# Binding the strand edges of a CooT nickel-binding protein

How do you grip a protein by the edges of its β-strands? Their backbones need hydrogen-bond partners, while the side chains around them, some greasy and some charged, each need a suitable neighbour. That is the problem posed by our target, a bacterial CooT family nickel-binding protein.

Here is the target: MCLANIYQSGRAGKPLVKSVAYLRINGNRIVAENLTGETEVMQAKINEIDFMNSDVFVDELAPESSKYGIEERK

And here is our starting minibinder, 90 residues long: GKKRISYFQFEEEEDEDGGIKIIIRMQIEDDDETYARELTIYKNGDEYDIFLEYPFEVEEYSEEEIKKKMKKAKKIIYNIIGIKLKFKAQ

Computed backbone of the complex, before any changes:
């Protein structure tokens, strides 16, 4: 039984989440769960699923929109 | 290795509450091995679930039939949940 890995879109390298069997998506909130019930929660939007290789590509959302601004400029 | 799709099936169901269930299954041939992969999507309103399963199953369809079904599945999935499905190894 093969499981999916979640990657940041356009990046080669390590997956953000490994061995995902189940995804629940609500808006920009993704809950990824493996076969043992372990979960990872991320703020991201799924861009593409490569069904051939079982890869999920997401665009992870920067928390900038949820910050009240640490740095101010005139 | 080099992978080729030799079977593709797409099913769409709508339940009583307007929820949508989509099942996509394909068979992949990789050198001397054959695998089946299944994607199940449940959508209800703004929330959707995606299951990735690998059932034990072997069948063969023509390449032309597979290509037509893949095109349809890509369009429907993108229209329903805004996700691009990729089936090509290249």
């Amino acid at each position: 039984m093969c499981l999916a890995n979640i990657y940041q879109s356009g990046r080669a390298g390590k997956p953000l989440v490994k061995s995902v069997a189940y995804l629940r998506i609500n808006g920009n909130r993704i809950v990824a769960e493996n076969l043992t019930g372990e979960t990872e929660v991320m703020q991201a939007k799924i861009n593409e699923i490569d069904f051939m290789n079982s890869d999920v590509f997401v665009d992870e959302l920067a928390p900038e929109s949820s910050k009240y601004g640490i740095e101010e400029r005139k | 290795g080099k992978k080729r799709i030799s079977y593709f099936q797409f099913e769409e169901e709508e339940d009583e509450d307007g929820g949508i269930k989509i099942i996509i299954r394909m068979q992949i041939e990789d050198d001397d091995e054959t695998y089946a992969r299944e994607l199940t999507i449940y959508k209800n309103g703004d929330e959707y679930d995606i299951f990735l399963e690998y059932p034990f199953e072997v069948e063969e369809y023509s390449e032309e039939e597979i290509k037509k079904k893949m095109k349809k599945a890509k369009k429907i999935i993108y229209n329903i949940i805004g996700i691009k499905l990729k089936f090509k190894a290249q």

All structures and changes in binding here are computed predictions, with no measurement to confirm them.

Binder strand 4 pairs with target A21 to I25, and strand 5 with target N47 to F51. Side chains from the first three strands gather around target F51 and M52. We compare each variant with the current lead, initially this starting design.

## Around target F51 and M52

We begin with K3L/L39F/Y48V. Binder K3 touches target M52 and hydrogen-bonds to N53, while L39 meets target F51 and Y48 meets target I25. Predicted binding is about the same, so we keep the starting design. The side-chain hydrogen bond goes, but each replacement keeps its partners, suggesting some tolerance at these positions.

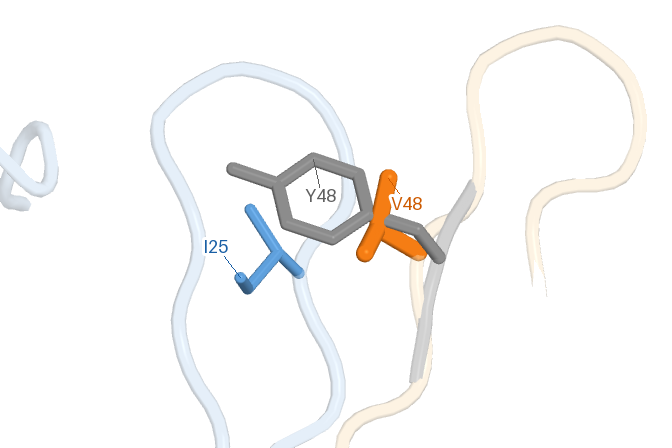
Binder Y48V beside target I25, with the old side chain gray, the new one orange and the target blue. Throughout, dashed lines are the polar contacts of just the one model drawn; the text goes by what most predictions agree on, which may be fewer bonds.

In M26V/D49F, the methionine spans target F51 and M52, and the aspartate bonds to target Y22 and R24. Again, predicted binding hardly moves. V26 reaches only target F51, and F49 lies against Y22 and R24 without polar bonds. Perhaps aromatic packing offsets the losses.

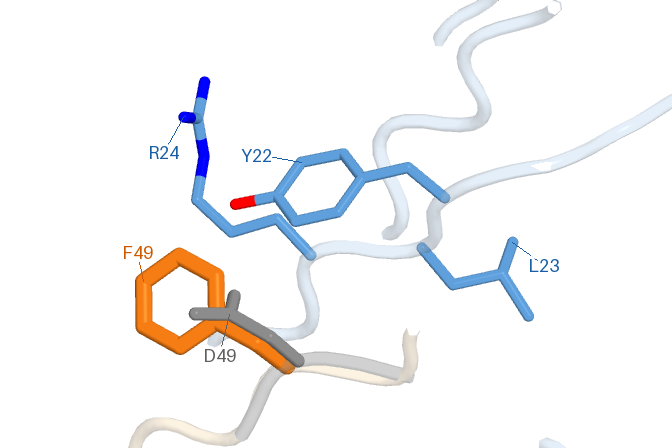
Binder D49F with target Y22, L23 and R24.

Now take I5Q/M26F/I50Y. Binder I5 and M26 share target M52, and I50 rests on target L23 and I25. Predicted binding is weaker. The model cannot place this variant reliably, so we can only suspect that added bulk and polarity disturb these nonpolar contacts.

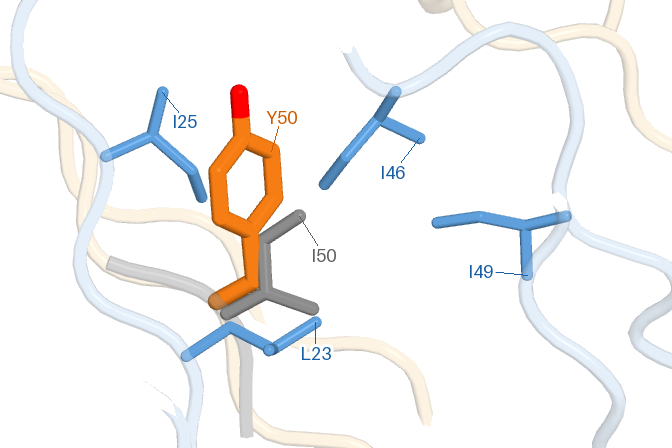
Binder I50Y, overlaid on the earlier pose, with target L23, I25, I46 and I49.

I28V/K84E/F87K changes residues that touch target M52, E48 and F51, respectively. This also weakens predicted binding, and no dependable pose emerges. Glutamate might repel target E48, and lysine may be a poor substitute for a ring beside F51.

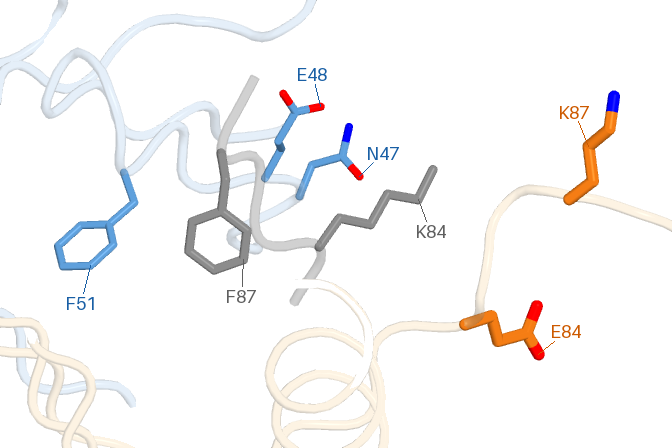
Binder K84E/F87K, overlaid on the earlier pose, with target N47, E48 and F51.

## Along strand 4

Consider I50V/Y54K/K88R. Binder I50 covers target L23 and I25, Y54 touches target C2, and K88 grazes target M52. The prediction shows no real change in binding. R88 gains salt bridges to target E48 and D50, but V50 loses I25 and K54 only brushes M1, so gains and losses may cancel.

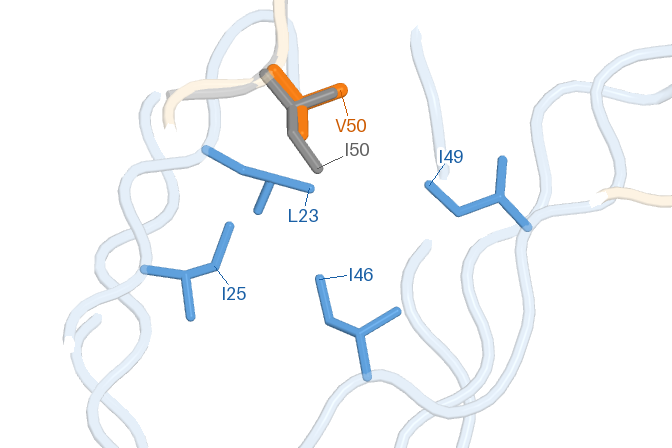
Binder I50V with target L23, I25, I46 and I49.

Y54I/A89P replaces that same tyrosine beside target C2, plus an alanine at the fringe of target M52. Predicted binding stays level. I54 has no lasting contact and P89 remains peripheral, which suggests the tyrosine contributes little here.

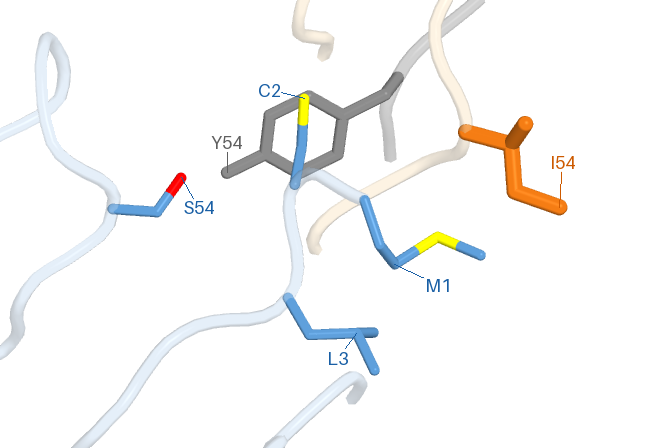
Binder Y54I with target M1, C2, L3 and S54.

What about R37Y/Y48F/F51L? Binder R37 lies on target F51 and hydrogen-bonds to S54, Y48 meets target I25, and the binder's own F51 meets target Y22. We get weaker predicted binding. With the pose uncertain, contacts cannot tell us which mutation is responsible.

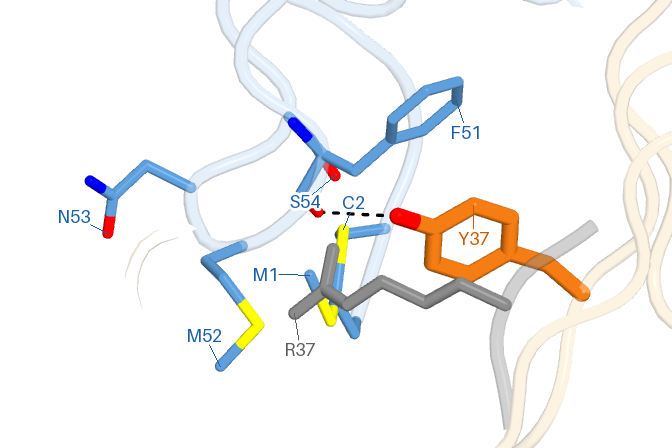
Binder R37Y with target C2, F51, M52 and S54 among its neighbours.

Next comes Y48I/L52F. Binder Y48 sits against target I25, while L52 touches target A4 and pairs with the backbone of A21. Predicted binding is far stronger, and this becomes the current lead.

Both positions keep their backbone bonds, and I48 still meets target I25. The F52 ring now reaches target A4, A21, L23 and V56, plausibly filling a hydrophobic pocket that leucine only partly occupies. Binder Y54 also gains hydrogen bonds to the backbone of target M1 and C2. The ring is a tempting explanation, but the two mutations come together, so we cannot divide the credit.

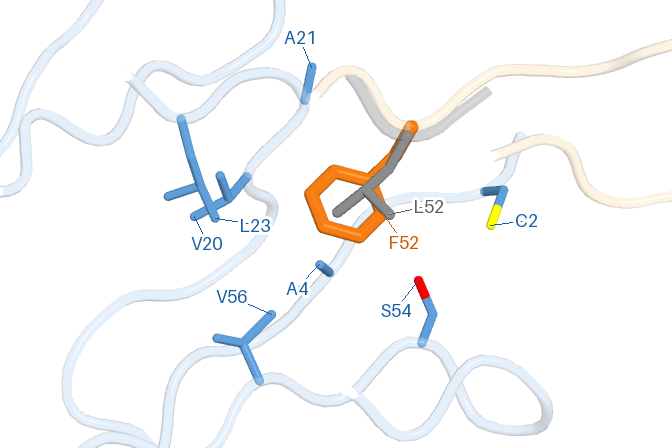
Binder L52F among target residues including A4, A21, L23 and V56.

## The loops and the charged rim

F8V/D46G/P55G lies away from the main contacts. Binder F8 and P55 have no steady target partner, and D46 only skims target I25, N26 and G27. The result is much stronger predicted binding, so all three mutations join the current lead.

The new residues add no contacts of their own. Binder E47 picks up target N26 and Y54 loses C2, which hardly explains the gain. Glycines in the loops flanking strand 4 might let it settle more comfortably, but that is conjecture.

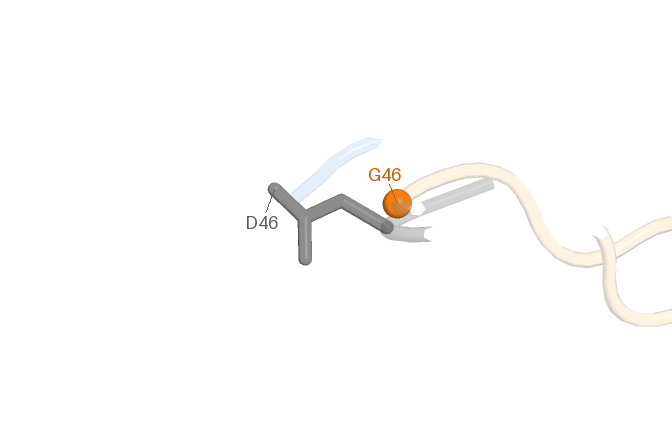
Binder D46G, with no target residue near enough to draw.

D49E/K86R preserves both charges. Binder D49 bonds to target Y22 and R24, and K86 lies across target E48 and D50. Predicted binding is essentially unchanged, and the current lead stays. R86 forms salt bridges to both acids, but binder K88 loses the bridge it now makes to target E48, and E49 makes none to R24. We may simply be trading one charge pair for another.

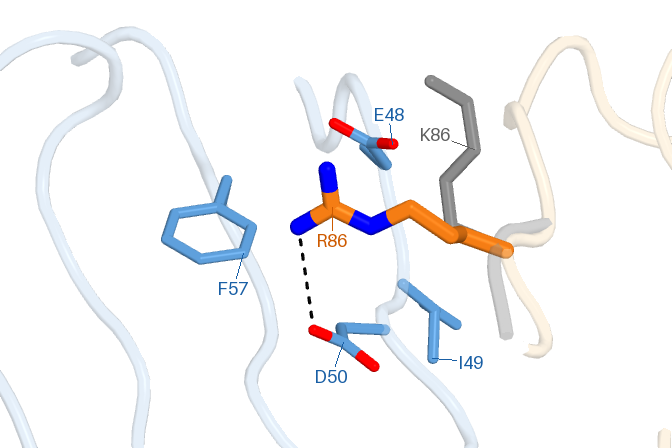
Binder K86R with target E48, I49, D50 and F57.

I28M/K86H alters the same lysine over the target's acids, along with an isoleucine on target M52. Here predicted binding is far weaker. M28 has no stable contact, and although H86 keeps its packing and backbone bonds, binder K88 lets go of target E48 and D50. Either loss could matter, as could histidine's mostly neutral side chain.

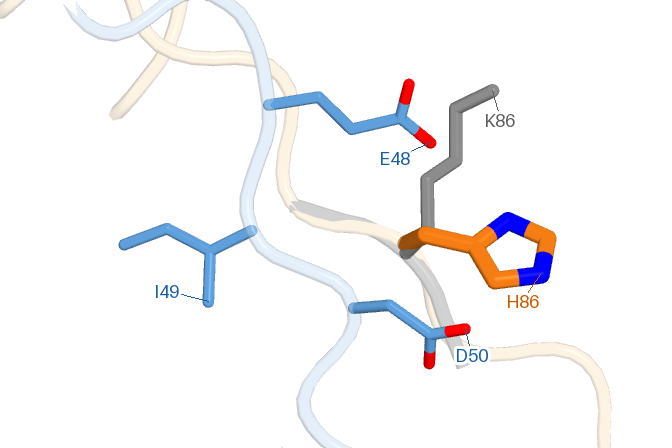
Binder K86H with target E48, I49 and D50.

## Side chains across the binder's sheet

In M26F/I48M, binder M26 starts on target F51 and M52, and I48 on target I25. Predicted binding weakens sharply. M48 keeps its partner, but F26 touches only target F51, and binder L85 shifts from target I49 to F51. The tolerated valine at 26 also loses M52, so crowding by the ring seems likelier than that loss alone, though M48 may contribute.

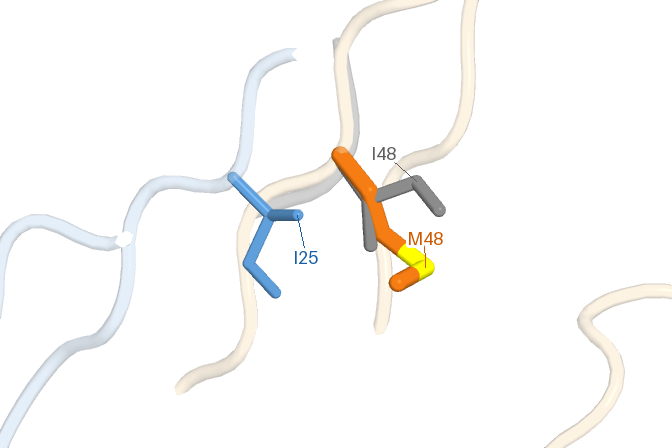
Binder I48M beside target I25.

Then we have I24L/R25I/E47R. Binder I24 rests on target F51, R25 scarcely reaches it, and E47 touches target N26 and forms a salt bridge with R24. This variant is predicted to bind more weakly. L24 keeps its contact, but R47 puts a positive charge beside target R24, making repulsion a reasonable suspect.

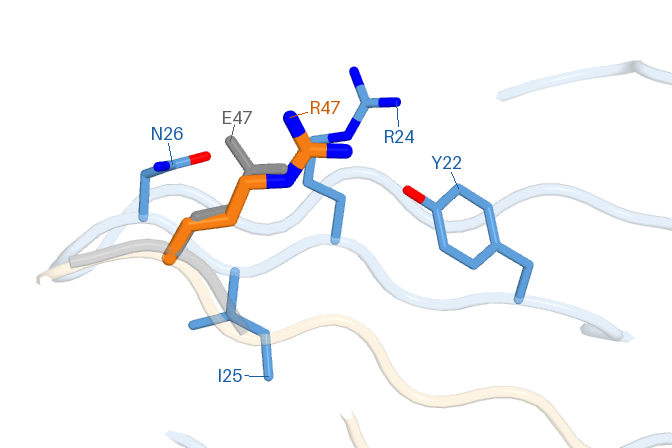
Binder E47R with target Y22, R24, I25 and N26.

L39I/F51W changes the binder's leucine on target F51 and its phenylalanine on target Y22. Much weaker predicted binding follows. Both replacements keep their partners, yet binder F52 loses target V56, M26 loses target M52, and R37 comes off the ring of target F51. The new shapes may disturb packing beyond their own positions.

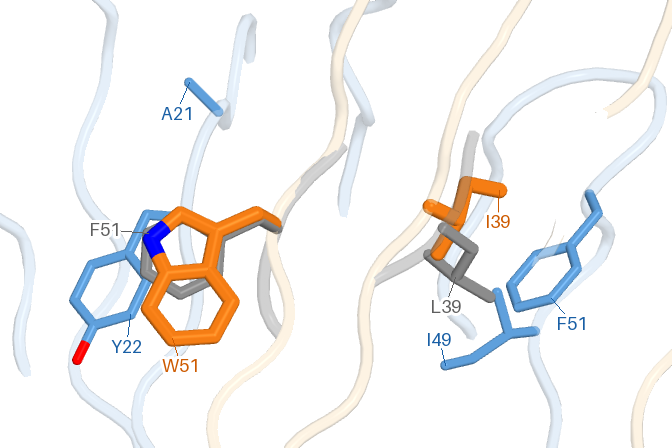
Binder L39I/F51W with target A21, Y22, I49 and F51.

Now consider F52E/K88M/Q90T. Binder F52 occupies the hydrophobic pocket, K88 engages target E48, D50 and N53, and Q90 just reaches target N53. Predicted binding comes out far weaker. E52 and T90 hold no steady contact, and M88 merely brushes target M52. Burying a carboxylate in that pocket would probably be costly, and losing the lysine may add to the damage.

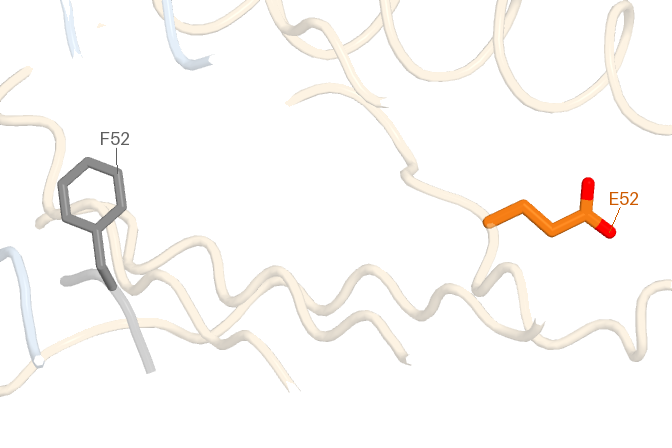
Binder F52E, with the old binder overlaid on the new pose and no target residue near enough to draw.

## Strand 5 and its neighbours

In R4L/L85M, binder R4 has only a glancing contact with target M52, while L85 sits on target I49. Binding is predicted to be much weaker. M85 reaches both target I49 and F51, but binder M26 loses target M52 and K88 loses its bonds to E48 and D50. The longer side chain may gain its contact at its neighbours' expense.

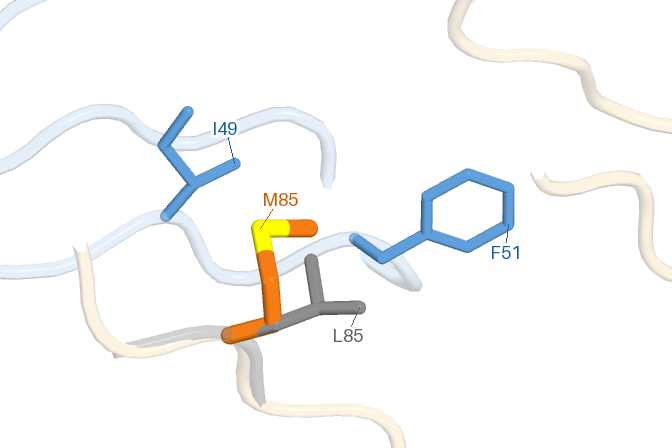
Binder L85M with target I49 and F51.

D49Y/I83L/K88R involves both edges. Binder D49 bonds to target Y22 and R24, I83 touches target I46, E48 and I49, and K88 bridges to target E48. Predicted binding is weaker by a wide margin. Y49 only leans on target R24, L83 loses E48, and R88 makes little contact. Binder E47 loses its bridge to R24 too. Together these losses may explain the drop, although the R24 bridges also vanish in M26V/D49F without apparent cost, and R88 does reach the acids in I50V/Y54K/K88R.

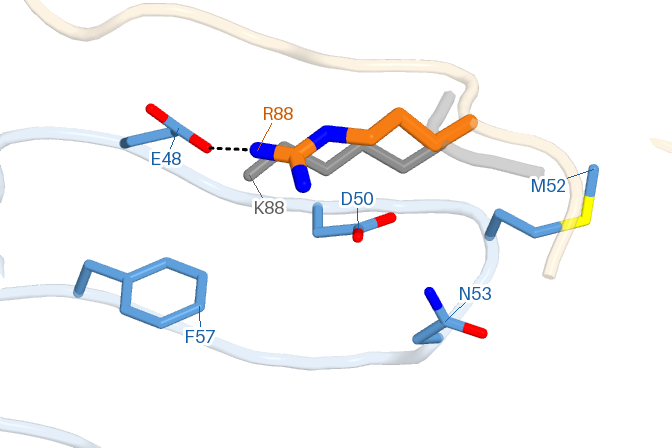
Binder K88R with target E48, D50, M52, N53 and F57.

## The whole interface

Our best design carries F8V/D46G/Y48I/L52F/P55G, and its predicted binding is far stronger than the start's, with a confidently modelled interface.

Its sequence is: GKKRISYVQFEEEEDEDGGIKIIIRMQIEDDDETYARELTIYKNGGEIDIFFEYGFEVEEYSEEEIKKKMKKAKKIIYNIIGIKLKFKAQ

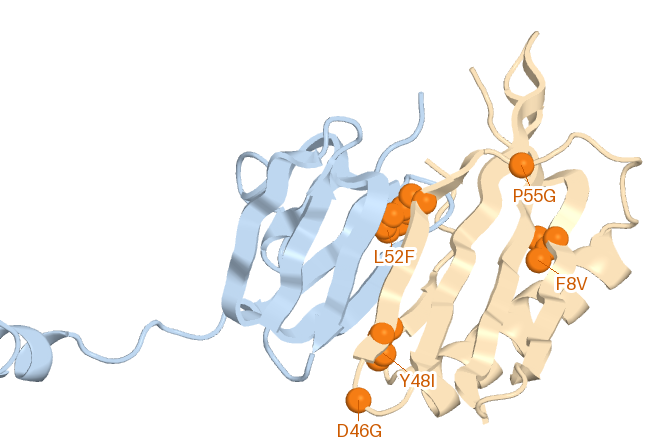
The final complex, with the target pale blue, the binder pale orange and the mutated side chains as orange spheres.

So what does this target want? The predictions favor backbone pairing along both edges, supported by closely fitted hydrophobic side chains. On binder strand 4, that means phenylalanine at 52 against target A4, A21, L23 and V56, together with isoleucine at 48 on target I25 and phenylalanine at 51 on target Y22. Binder I24, M26, I28, L39 and F87 surround target F51 and M52, while I83 and L85 cover target I49.

At the rim, the predictions favor complementary charge: an acid at binder 47 near target R24, and basic residues at 86 and 88 near target E48 and D50. Glycines at 46 and 55 with valine at 8 are favored as a set, for reasons the contacts leave open.

They argue against charge in the pocket, a positive residue facing target R24, larger rings at binder 26 or 51, and methionine at 28, 48 or 85. Each of those warnings is an inference from mutations made in combination.